# Side-chain changes at a nanobody interface with a glyoxalase-like protein

Target, a glyoxalase-like domain-containing protein from Actinomycetes: MSEDQTRPVPADESRVRIGGVVIDANDLDLLTGFWSALLGRPVTRREPEWVSLGPDLALQLVPERRTVKNRIHLDLVADDLERASARAARLGASPVGPLHEDLWQVWQDPEGNEFCLCRS

Starting binder, a 119-residue nanobody (VHH): QVQLAETGGGLVQPGGARTLSCAASESISKFLHMGWYRQAPGKPRELVAEITIRDNTNYGDSLKGRFTISRDNAANTVNLQMNNLAPEDTALYYCNAFRFDDGENRDYWGQGTQVTVSS

Predicted starting complex, target first:
């Protein structure tokens, strides 16, 4: 019989964390240009089918076009929503629907991937 | 190397119309936006019109709805329809295109086409 009165330490667990987001692209350079310019992020890794925009965002070349509404999207917070919206539009995004509560609006990138621009 | 070629310039009577065309050496679907700028002697280059890959348009403030930009995917051109031209529209008109190339976003410029409106 064990005489050890010390309770077992908590078991180690392998934790899971969000490592990043990957945006699927049909034209990798087109979408890289958009997302890099919109976010002010440089390319940090470039492969024939992959581009990284820093440690937590990447684009991946895929053959499938978007045919349905995205079920996951990015919420982007802007310091000045009006200027950010004008910039997004100039870069080739389009708004979808109204500006909700003067606070946020759904947009599509040049390939129709959805994201929100949100007032900070 | 992206090449942009402007055509359609020349001498125009006041009140006249003219269409400028910009042909690109690559598909215009590869650019986030393309547009027309102009520069009169002694003045800074200014935006005339811009059209994005999703066909959103933006126009310079001083044009009063007289100019229309469009993309023609079949001809692979970006066109500027100019109406009711006046002497103040006399300028060198440049085609511009913007896209990601070789690790960064870049602007490309044509050599320009002169539009001269006689007084």
């Amino acid at each position: 019989m064990s005489e050890d009165q010390t309770r077992p330490v908590p078991a180690d667990e392998s934790r899971v964390r969000i490592g990043g987001v990957v945006i699927d692209a049909n034209d990798l350079d087109l979408l890289t240009g958009f997302w890099s310019a919109l976010l002010g992020r440089p390319v940090t890794r470039r492969e024939p089918e992959w581009v990284s925009l820093g440690p937590d965002l990447a684009l991946q070349l895929v053959p499938e076009r978007r045919t349905v509404k995205n079920r996951i999207h990015l919420d982007l917070v802007a310091d000045d929503l009006e200027r950010a919206s004008a910039r997004a539009a100039r870069l080739g995004a389009s708004p979808v629907g109204p500006l909700h509560e003067d606070l946020w609006q759904v947009w599509q990138d040049p390939e129709g991937n959805e994201f929100c621009l949100c007032r900070s | 190397q992206v090449q942009l070629a402007e055509t359609g310039g020349g001498l125009v009577q006041p009140g006249g119309a003219r269409t400028l065309s910009c042909a690109a050496s690559e598909s215009i679907s590869k650019f986030l936006h393309m547009g027309w700028y102009r520069q009169a002697p002694g003045k800074p280059r200014e935006l005339v019109a811009e059209i994005t890959i999703r066909d959103n348009t933006n126009y310079g403030d001083s044009l009063k709805g007289r100019f229309t930009i469009s993309r023609d995917n079949a001809a692979n051109t970006v066109n500027l329809q100019m109406n009711n031209l006046a002497p103040e529209d006399t300028a060198l008109y440049y085609c511009n295109a913007f896209r990601f190339d070789d690790g960064e976003n870049r602007d490309y410029w044509g050599q320009g086409t002169q539009v001269t409106v006689s007084s």

The site spanned the target helix running from D29 to A37, the nearby V43 and R46, a second helix and its adjoining loop at A89 to S94, and the loop around P110. Residues are numbered sequentially along each chain, without an antibody numbering scheme.

In the starting binder, CDR1 placed L32 against target L30, G33 and F34, and paired K30 with target D27. CDR2 covered the surface from target R90 to P110, while F100 and N105 of CDR3 lay against the first helix. All structures and outcomes were computed, and nothing was measured experimentally. Each step mutated the running best binder and was compared with it.

## The edges of the site

Step 1 introduced R54->S in CDR2, and predicted binding was improved. The arginine had stretched across target G92, A93 and P110, hydrogen bonding to S94, Q108 and the backbone of D109 and P110. Serine rested on target G92 and bonded to its backbone. Elsewhere, binder F100 reached target R46, and binder E50 lost its packing against target R90. A short polar side chain may suit this loop better than a long, flexible one, even with fewer partners. The mutation was carried forward.

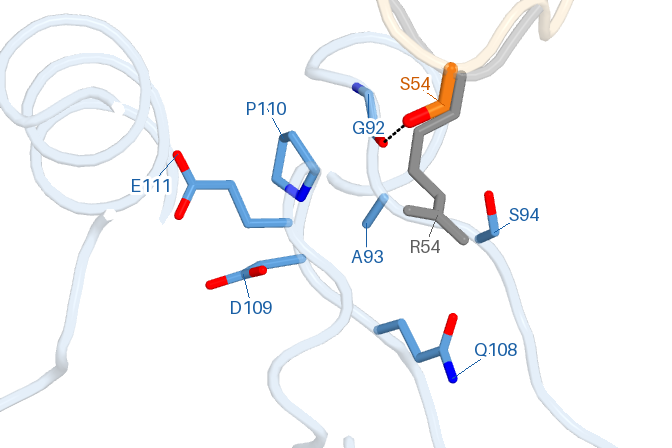
R54->S beside target G92, A93, S94 and P110, with the old side chain in gray, the new one in orange and target residues in blue. The close-ups each come from a single predicted structure, whose polar contacts are dashed; the text counts only contacts that most of the models share.

Step 2, S29->D in CDR1, left predicted binding essentially unchanged. Serine had only grazed target L30, and aspartate made similarly marginal contact with target D27 and L30. The position was probably too peripheral for the added charge to matter. The running best kept S29.

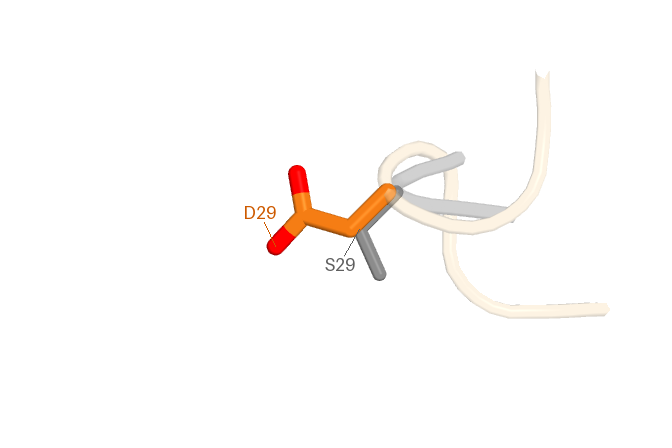
S29->D, with no target residue near enough to be drawn.

Step 3 combined T52->S in CDR2 with F100->L, G103->D and R106->K in CDR3, giving a better predicted binder. Where glycine had scarcely reached the target, D103 lay against target V43 and formed a salt bridge with R46. L100 kept the phenylalanine's contacts with target D29, T32 and G33 but gave up V43 and R46. Neither residue at binder position 106 made a lasting contact.

In CDR2, S52 touched target R90 and G92 more lightly than threonine had. Binder H33 and E50 gained packing against target R90, as did binder N56 against target A89. The new salt bridge was a plausible contributor, but this step could not apportion credit. All four mutations entered the running best.

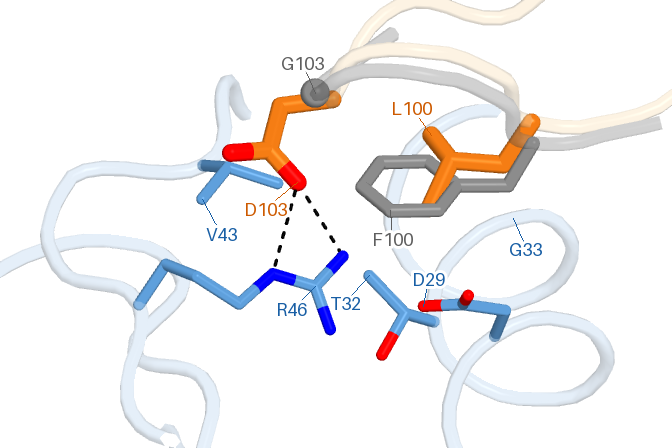
F100->L and G103->D beside target D29, T32, G33, V43 and R46.

## The helix around target G33 and the region around target R90

With L32->F in CDR1, step 4 produced a far poorer predicted binder. Leucine had fitted against target L30, G33 and F34, whereas the variant could not be placed reliably on the target. Both side chains are hydrophobic, so the larger, rigid ring may have been a poor match for the available space. L32 was retained.

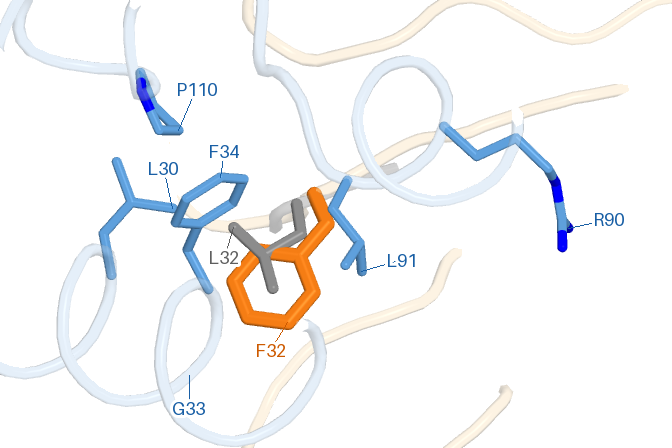
L32->F among target L30, G33, F34, L91 and P110.

Step 5 made N105->S in CDR3, and predicted binding was reduced. Asparagine had lain against target G33 and hydrogen bonded to its backbone, while serine only brushed target A37. Binder D103 gained packing against target R46, but binder L100 lost target D29. Serine was apparently too short to engage the helix, and it was not kept.

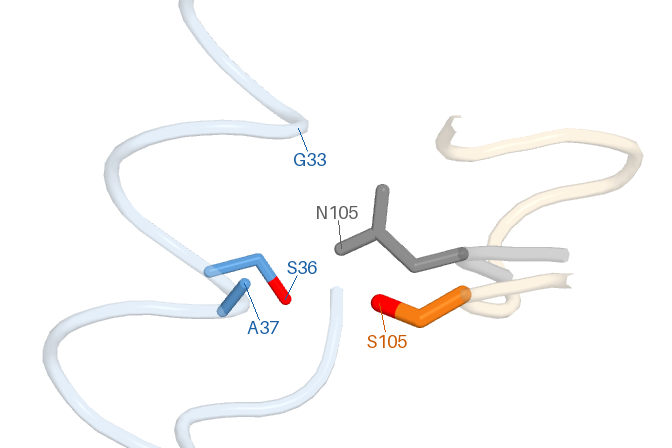
N105->S beside target G33, S36 and A37.

In step 6, S54->V in CDR2 caused the modelled interface to deteriorate sharply. Serine had bonded to the backbone of target G92, and no dependable arrangement emerged with valine. Its branched side chain cannot form that hydrogen bond and may also have crowded the target loop. S54 stayed.

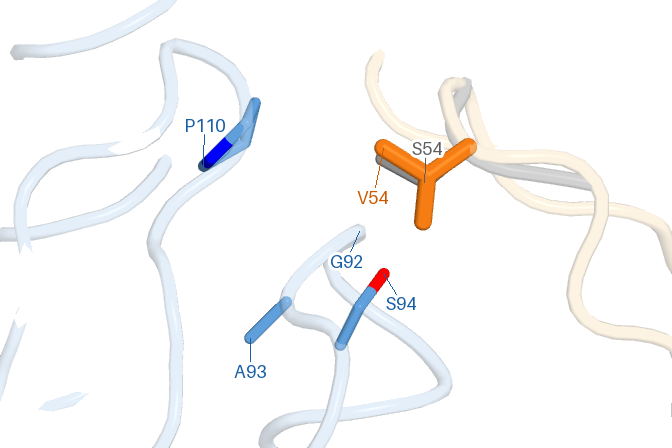
S54->V laid onto the earlier design's pose, near target G92, A93, S94 and P110.

Step 7 tested E50->M in CDR2, which greatly reduced predicted binding. Glutamate had both packed against target R90 and formed a salt bridge with it. With methionine, the binder's position became uncertain. Because methionine has comparable length but no charge, the result suggested that charge pairing was the important feature. E50 was kept.

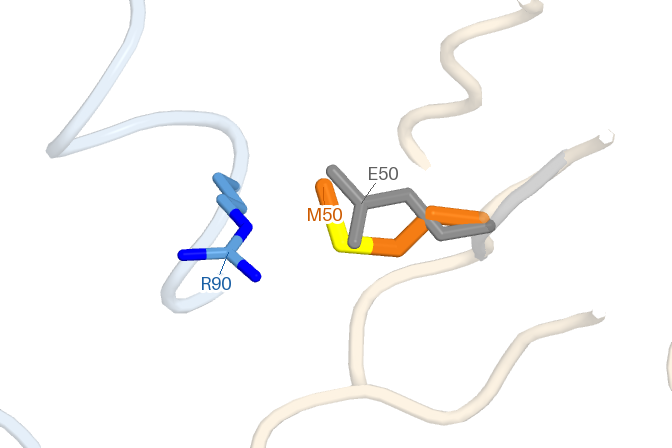
E50->M superimposed on the earlier design's pose, next to target R90.

The CDR3 mutation in step 8, L100->D, was expected to hurt binding severely. Leucine had covered target D29, T32 and G33, and the variant yielded no trustworthy complex. In the earlier arrangement, aspartate would remove nonpolar surface and bring a negative charge near target D29, either of which could account for the loss. The running best retained L100.

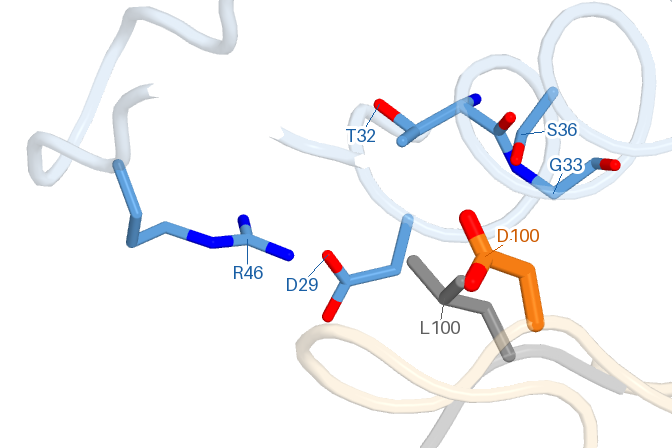
L100->D laid onto the earlier design's pose, near target D29, T32, G33 and R46.

Step 9 introduced N56->D in CDR2, and the result was a much poorer predicted binder. Asparagine had rested on target A89 and hydrogen bonded to the backbone of A89 and A93. The variant's contacts could not be assigned with confidence. Aspartate has nearly the same shape, but its side chain cannot donate a hydrogen bond, and its charge would probably be unfavorable beside backbone carbonyls. The mutation was dropped.

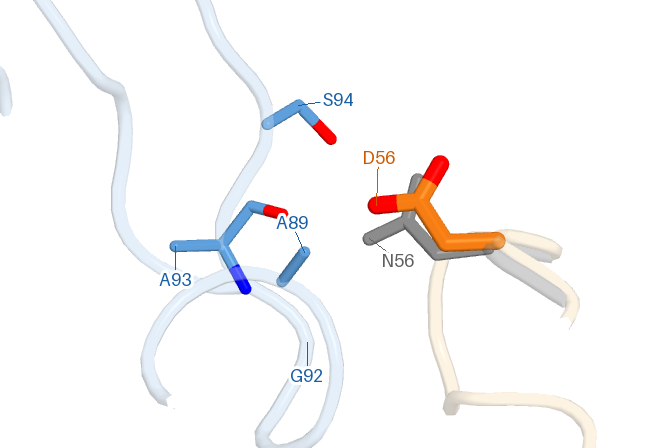
N56->D superimposed on the earlier design's pose, near target A89, G92, A93 and S94.

Step 10 restored a starting CDR2 residue through S52->T, and the modelled interface deteriorated. Threonine pressed against target R90 and G92, which serine had only skimmed. However, binder H33 lost its packing against target R90, and binder N56 lost both its packing and its backbone bond with target A89. The extra methyl group appeared to gain contact at its neighbors' expense. This isolated comparison favored S52, which remained.

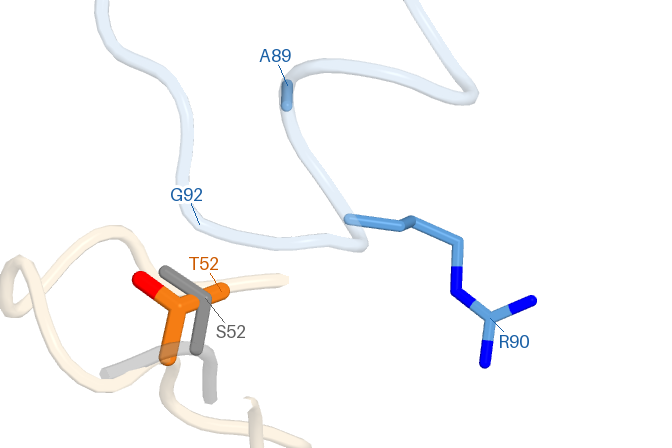
S52->T beside target A89, R90 and G92.

## The nonpolar surface from target P110 to A37

Step 11 made L32->I in CDR1, and predicted binding was strongly reduced. In place of leucine's fit against target L30, G33 and F34, there was no well-defined binding mode. Isoleucine matches leucine in size but branches closer to the backbone. Together with the phenylalanine result, this implied a need for a particular shape as well as hydrophobicity. L32 was again retained.

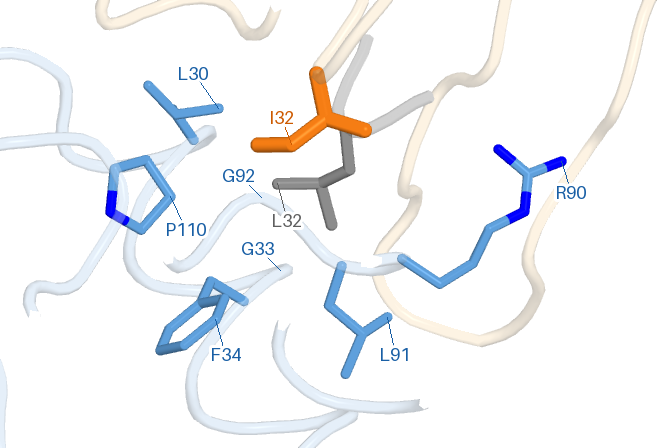
L32->I among target L30, G33, F34, L91 and P110.

In step 12, N105->E in CDR3 gave a far poorer predicted binder. Asparagine had bonded to the backbone of target G33, whereas the glutamate variant could not be positioned reliably. A carboxylate may be costly to bury against the uncharged helix surface at target G33 and A37. The running best did not change.

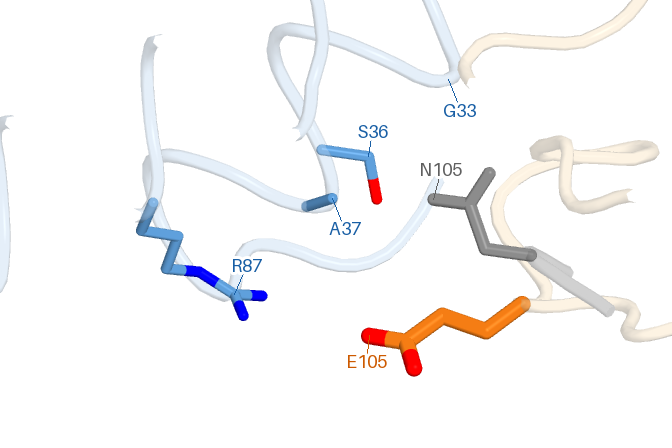
N105->E laid onto the earlier design's pose, near target G33, S36, A37 and R87.

After I53->L in CDR2, the mutation in step 13, the modelled interface deteriorated severely. Isoleucine had sat against target P110, and the prediction for leucine was too uncertain to define contacts. The old contact alone did not explain so large an effect, although branching near the backbone may have helped the fit or the loop's shape. I53 was kept.

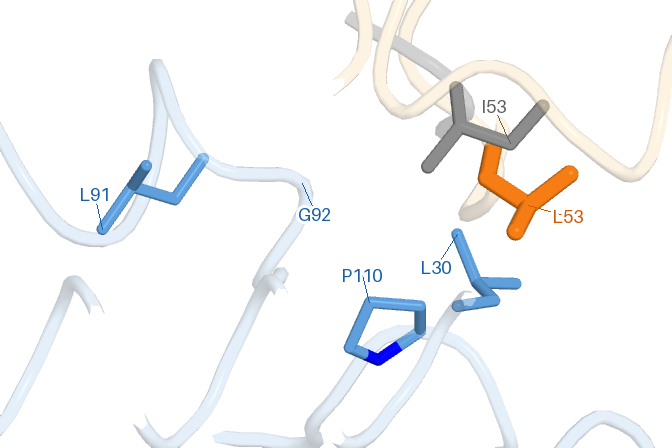
I53->L beside target L30, L91, G92 and P110.

Step 14, F31->W in CDR1, was expected to hurt binding. Phenylalanine had lightly touched target L30, and tryptophan made no consistent contact. Binder K30, I53 and F98 gained packing against target D27, L30 and A37, respectively. Meanwhile, binder L32 lost target L30, and binder N56 no longer packed against target A89. The larger ring may have acted indirectly by shifting the loops. It was not carried forward.

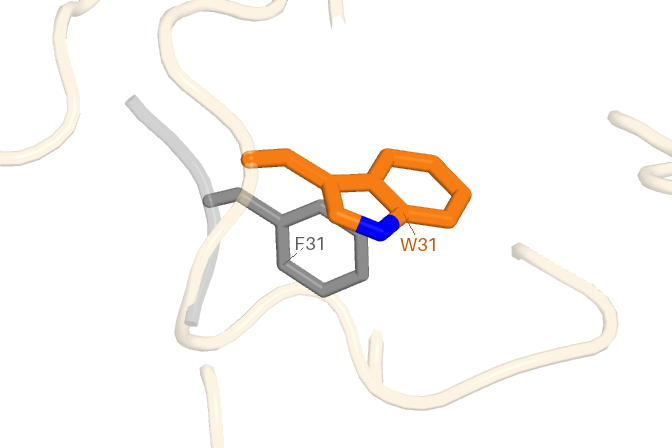
F31->W, with no target residue close enough to appear.

Step 15 introduced N105->L in CDR3, and the modelled interface improved. Leucine gave up the hydrogen bond to the backbone of target G33 but covered both G33 and A37. Binder L100 gained target V43 while losing D29, and binder D103 added packing against target R46. Binder H33 and E50 lost their packing against target R90, although the E50 salt bridge persisted.

Glycine and alanine leave a shallow, largely nonpolar patch on a helix. Covering it was probably worth more than the hydrogen bond, an interpretation consistent with the poorer results for short serine and charged glutamate. This variant became the running best.

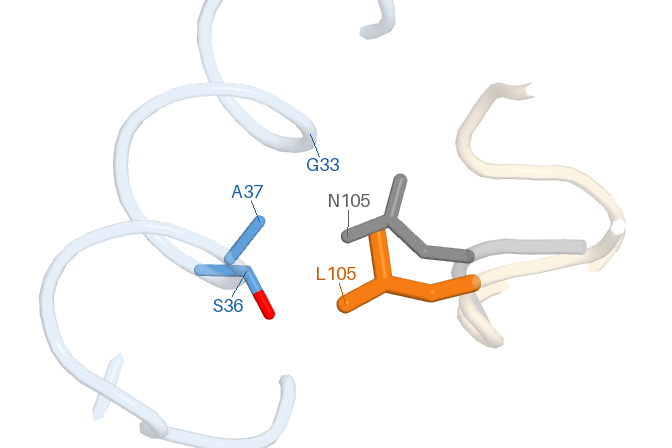
N105->L beside target G33, S36 and A37.

## Contacts across the CDR loops

Step 16 combined N58->Y in CDR2 with L100->Y, D103->Y and L105->N in CDR3, and predicted binding was reduced. Y58 packed against target R90, which asparagine had hardly reached, and Y100 added target D29 to the leucine's contacts. Y103 stayed against target V43 and R46, removing a like charge near D29 but also the salt bridge with R46. N105 regained the backbone bond to target G33 and lost A37. Losing the salt bridge and reversing step 15 may have outweighed the added aromatic contact, though the effects were not separated. None of the mutations was kept.

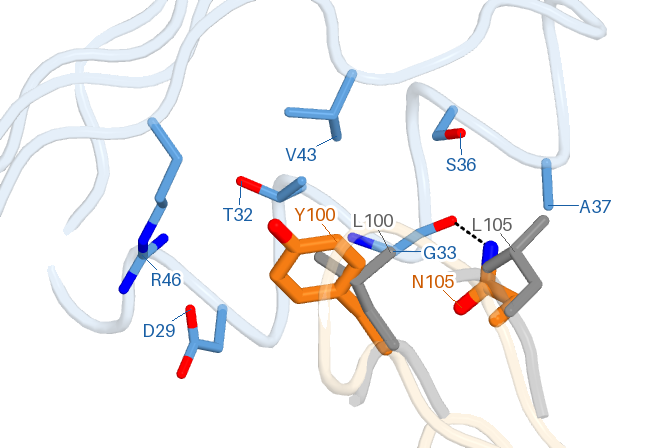
L100->Y and L105->N beside target D29, T32, G33, A37 and V43.

Step 17 joined L32->F in CDR1, S52->K and S54->A in CDR2, and D103->Y in CDR3, yielding a much poorer predicted binder. No reliable complex was obtained. L32->F had been very unfavorable alone and could have sufficed. In addition, K52 would bring positive charge near target R90, A54 lacked the hydroxyl for bonding to target G92, and Y103 could not form a salt bridge with target R46. The set was discarded.

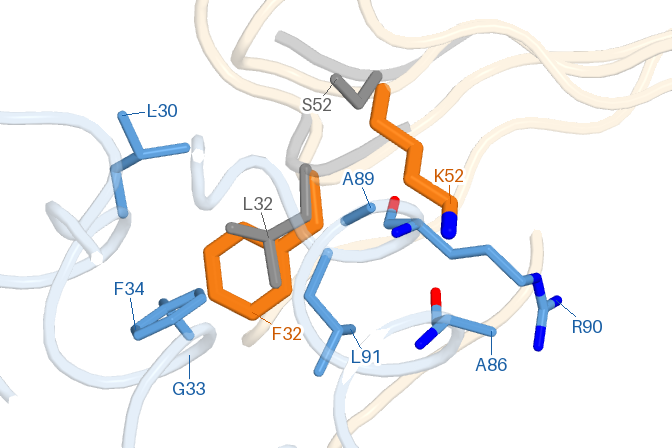
L32->F and S52->K laid onto the earlier design's pose, near target L30, G33, F34, A89 and R90.

In step 18, S29->N in CDR1, S52->T in CDR2, and L105->N and K106->R in CDR3 together greatly reduced predicted binding. N29 only grazed target D27 and L30, and R106 had no stable partner. N105 again traded packing against target A37 for the G33 backbone bond. As T52 settled against target R90 and G92, binder S54 lost its packing against G92, and binder N56 exchanged its contacts with target A89 for a hydrogen bond to S94. T52 and N105 had each been the poorer option in single comparisons, so their costs may have accumulated. The running best stood.

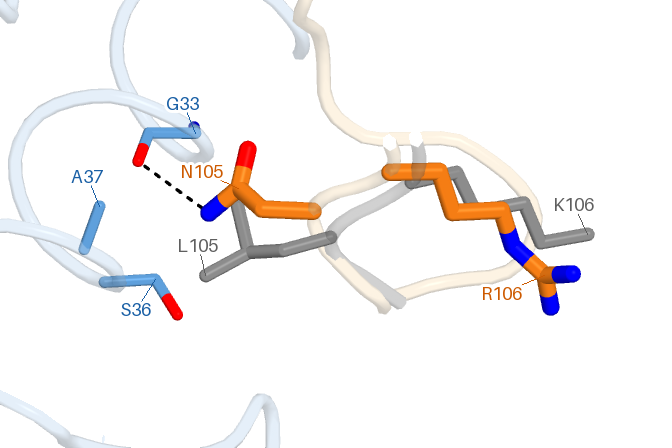
L105->N and K106->R, shown with target G33, S36 and A37.

Step 19 made K30->N in CDR1, S54->Q in CDR2, and L100->T and D103->Q in CDR3, and the modelled interface deteriorated sharply. The variant had no dependable placement. It lacked the charges that had paired with target D27 and R46, carried a longer side chain where serine had met target G92, and offered less nonpolar surface to target T32, G33 and V43. Any of these changes could have contributed, and none was adopted.

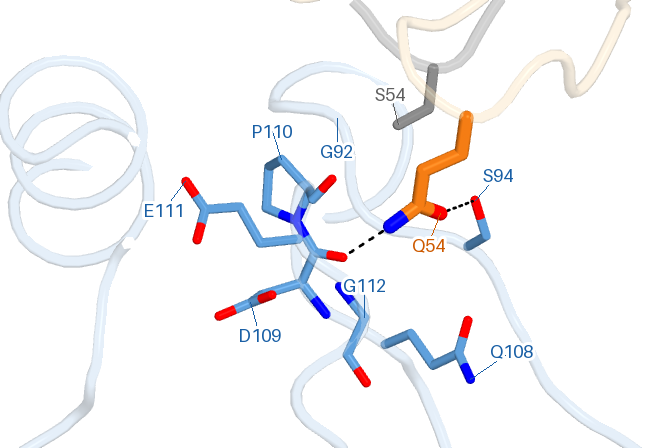
S54->Q beside target G92, S94, Q108, D109 and P110.

## The whole interface

The best design overall came from step 15: QVQLAETGGGLVQPGGARTLSCAASESISKFLHMGWYRQAPGKPRELVAEISISDNTNYGDSLKGRFTISRDNAANTVNLQMNNLAPEDTALYYCNAFRLDDDELKDYWGQGTQVTVSS

It carried T52->S, R54->S, F100->L, G103->D, N105->L and R106->K. It was a far better predicted binder than the starting nanobody, and its interface was modelled with confidence.

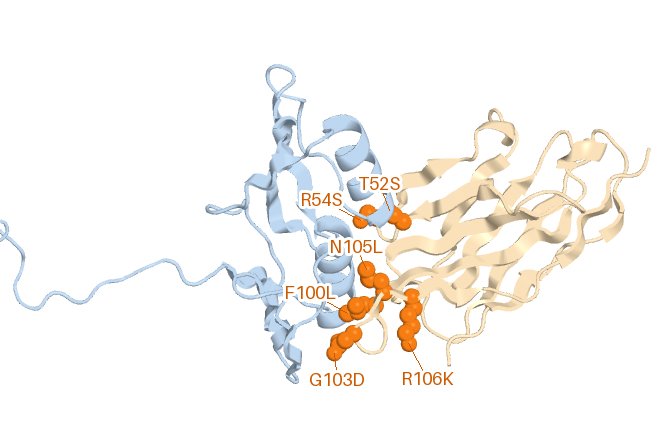
The whole final complex, with the target in pale blue, the binder in pale orange and side chains that differ from the start as orange spheres.

Against this target, the predictions favored closely fitted aliphatic side chains on the nonpolar surface. Binder L32 covered target L30, G33 and F34, and binder I53 met target P110. In CDR3, L100 lay against target T32, G33 and V43, while L105 covered target G33 and A37, with binder F98 also touching A37.

Around that surface, the favored design placed compact, neutral hydrogen-bonding residues against the target backbone, with binder S54 at target G92 and binder N56 at target A89 and A93. A small S52 in the binder appeared to leave room for this arrangement. Binder K30, E50 and D103 formed salt bridges with target D27, R90 and R46, respectively, although only E50 was tested alone.

The predictions argued against acidic residues at binder positions 56, 100 and 105, removal of the charge at 50, larger side chains at 31, 52 and 54, and shortening to serine at 105. They also favored keeping the exact shapes of binder L32 and I53, where even an exchange between leucine and isoleucine greatly reduced predicted binding.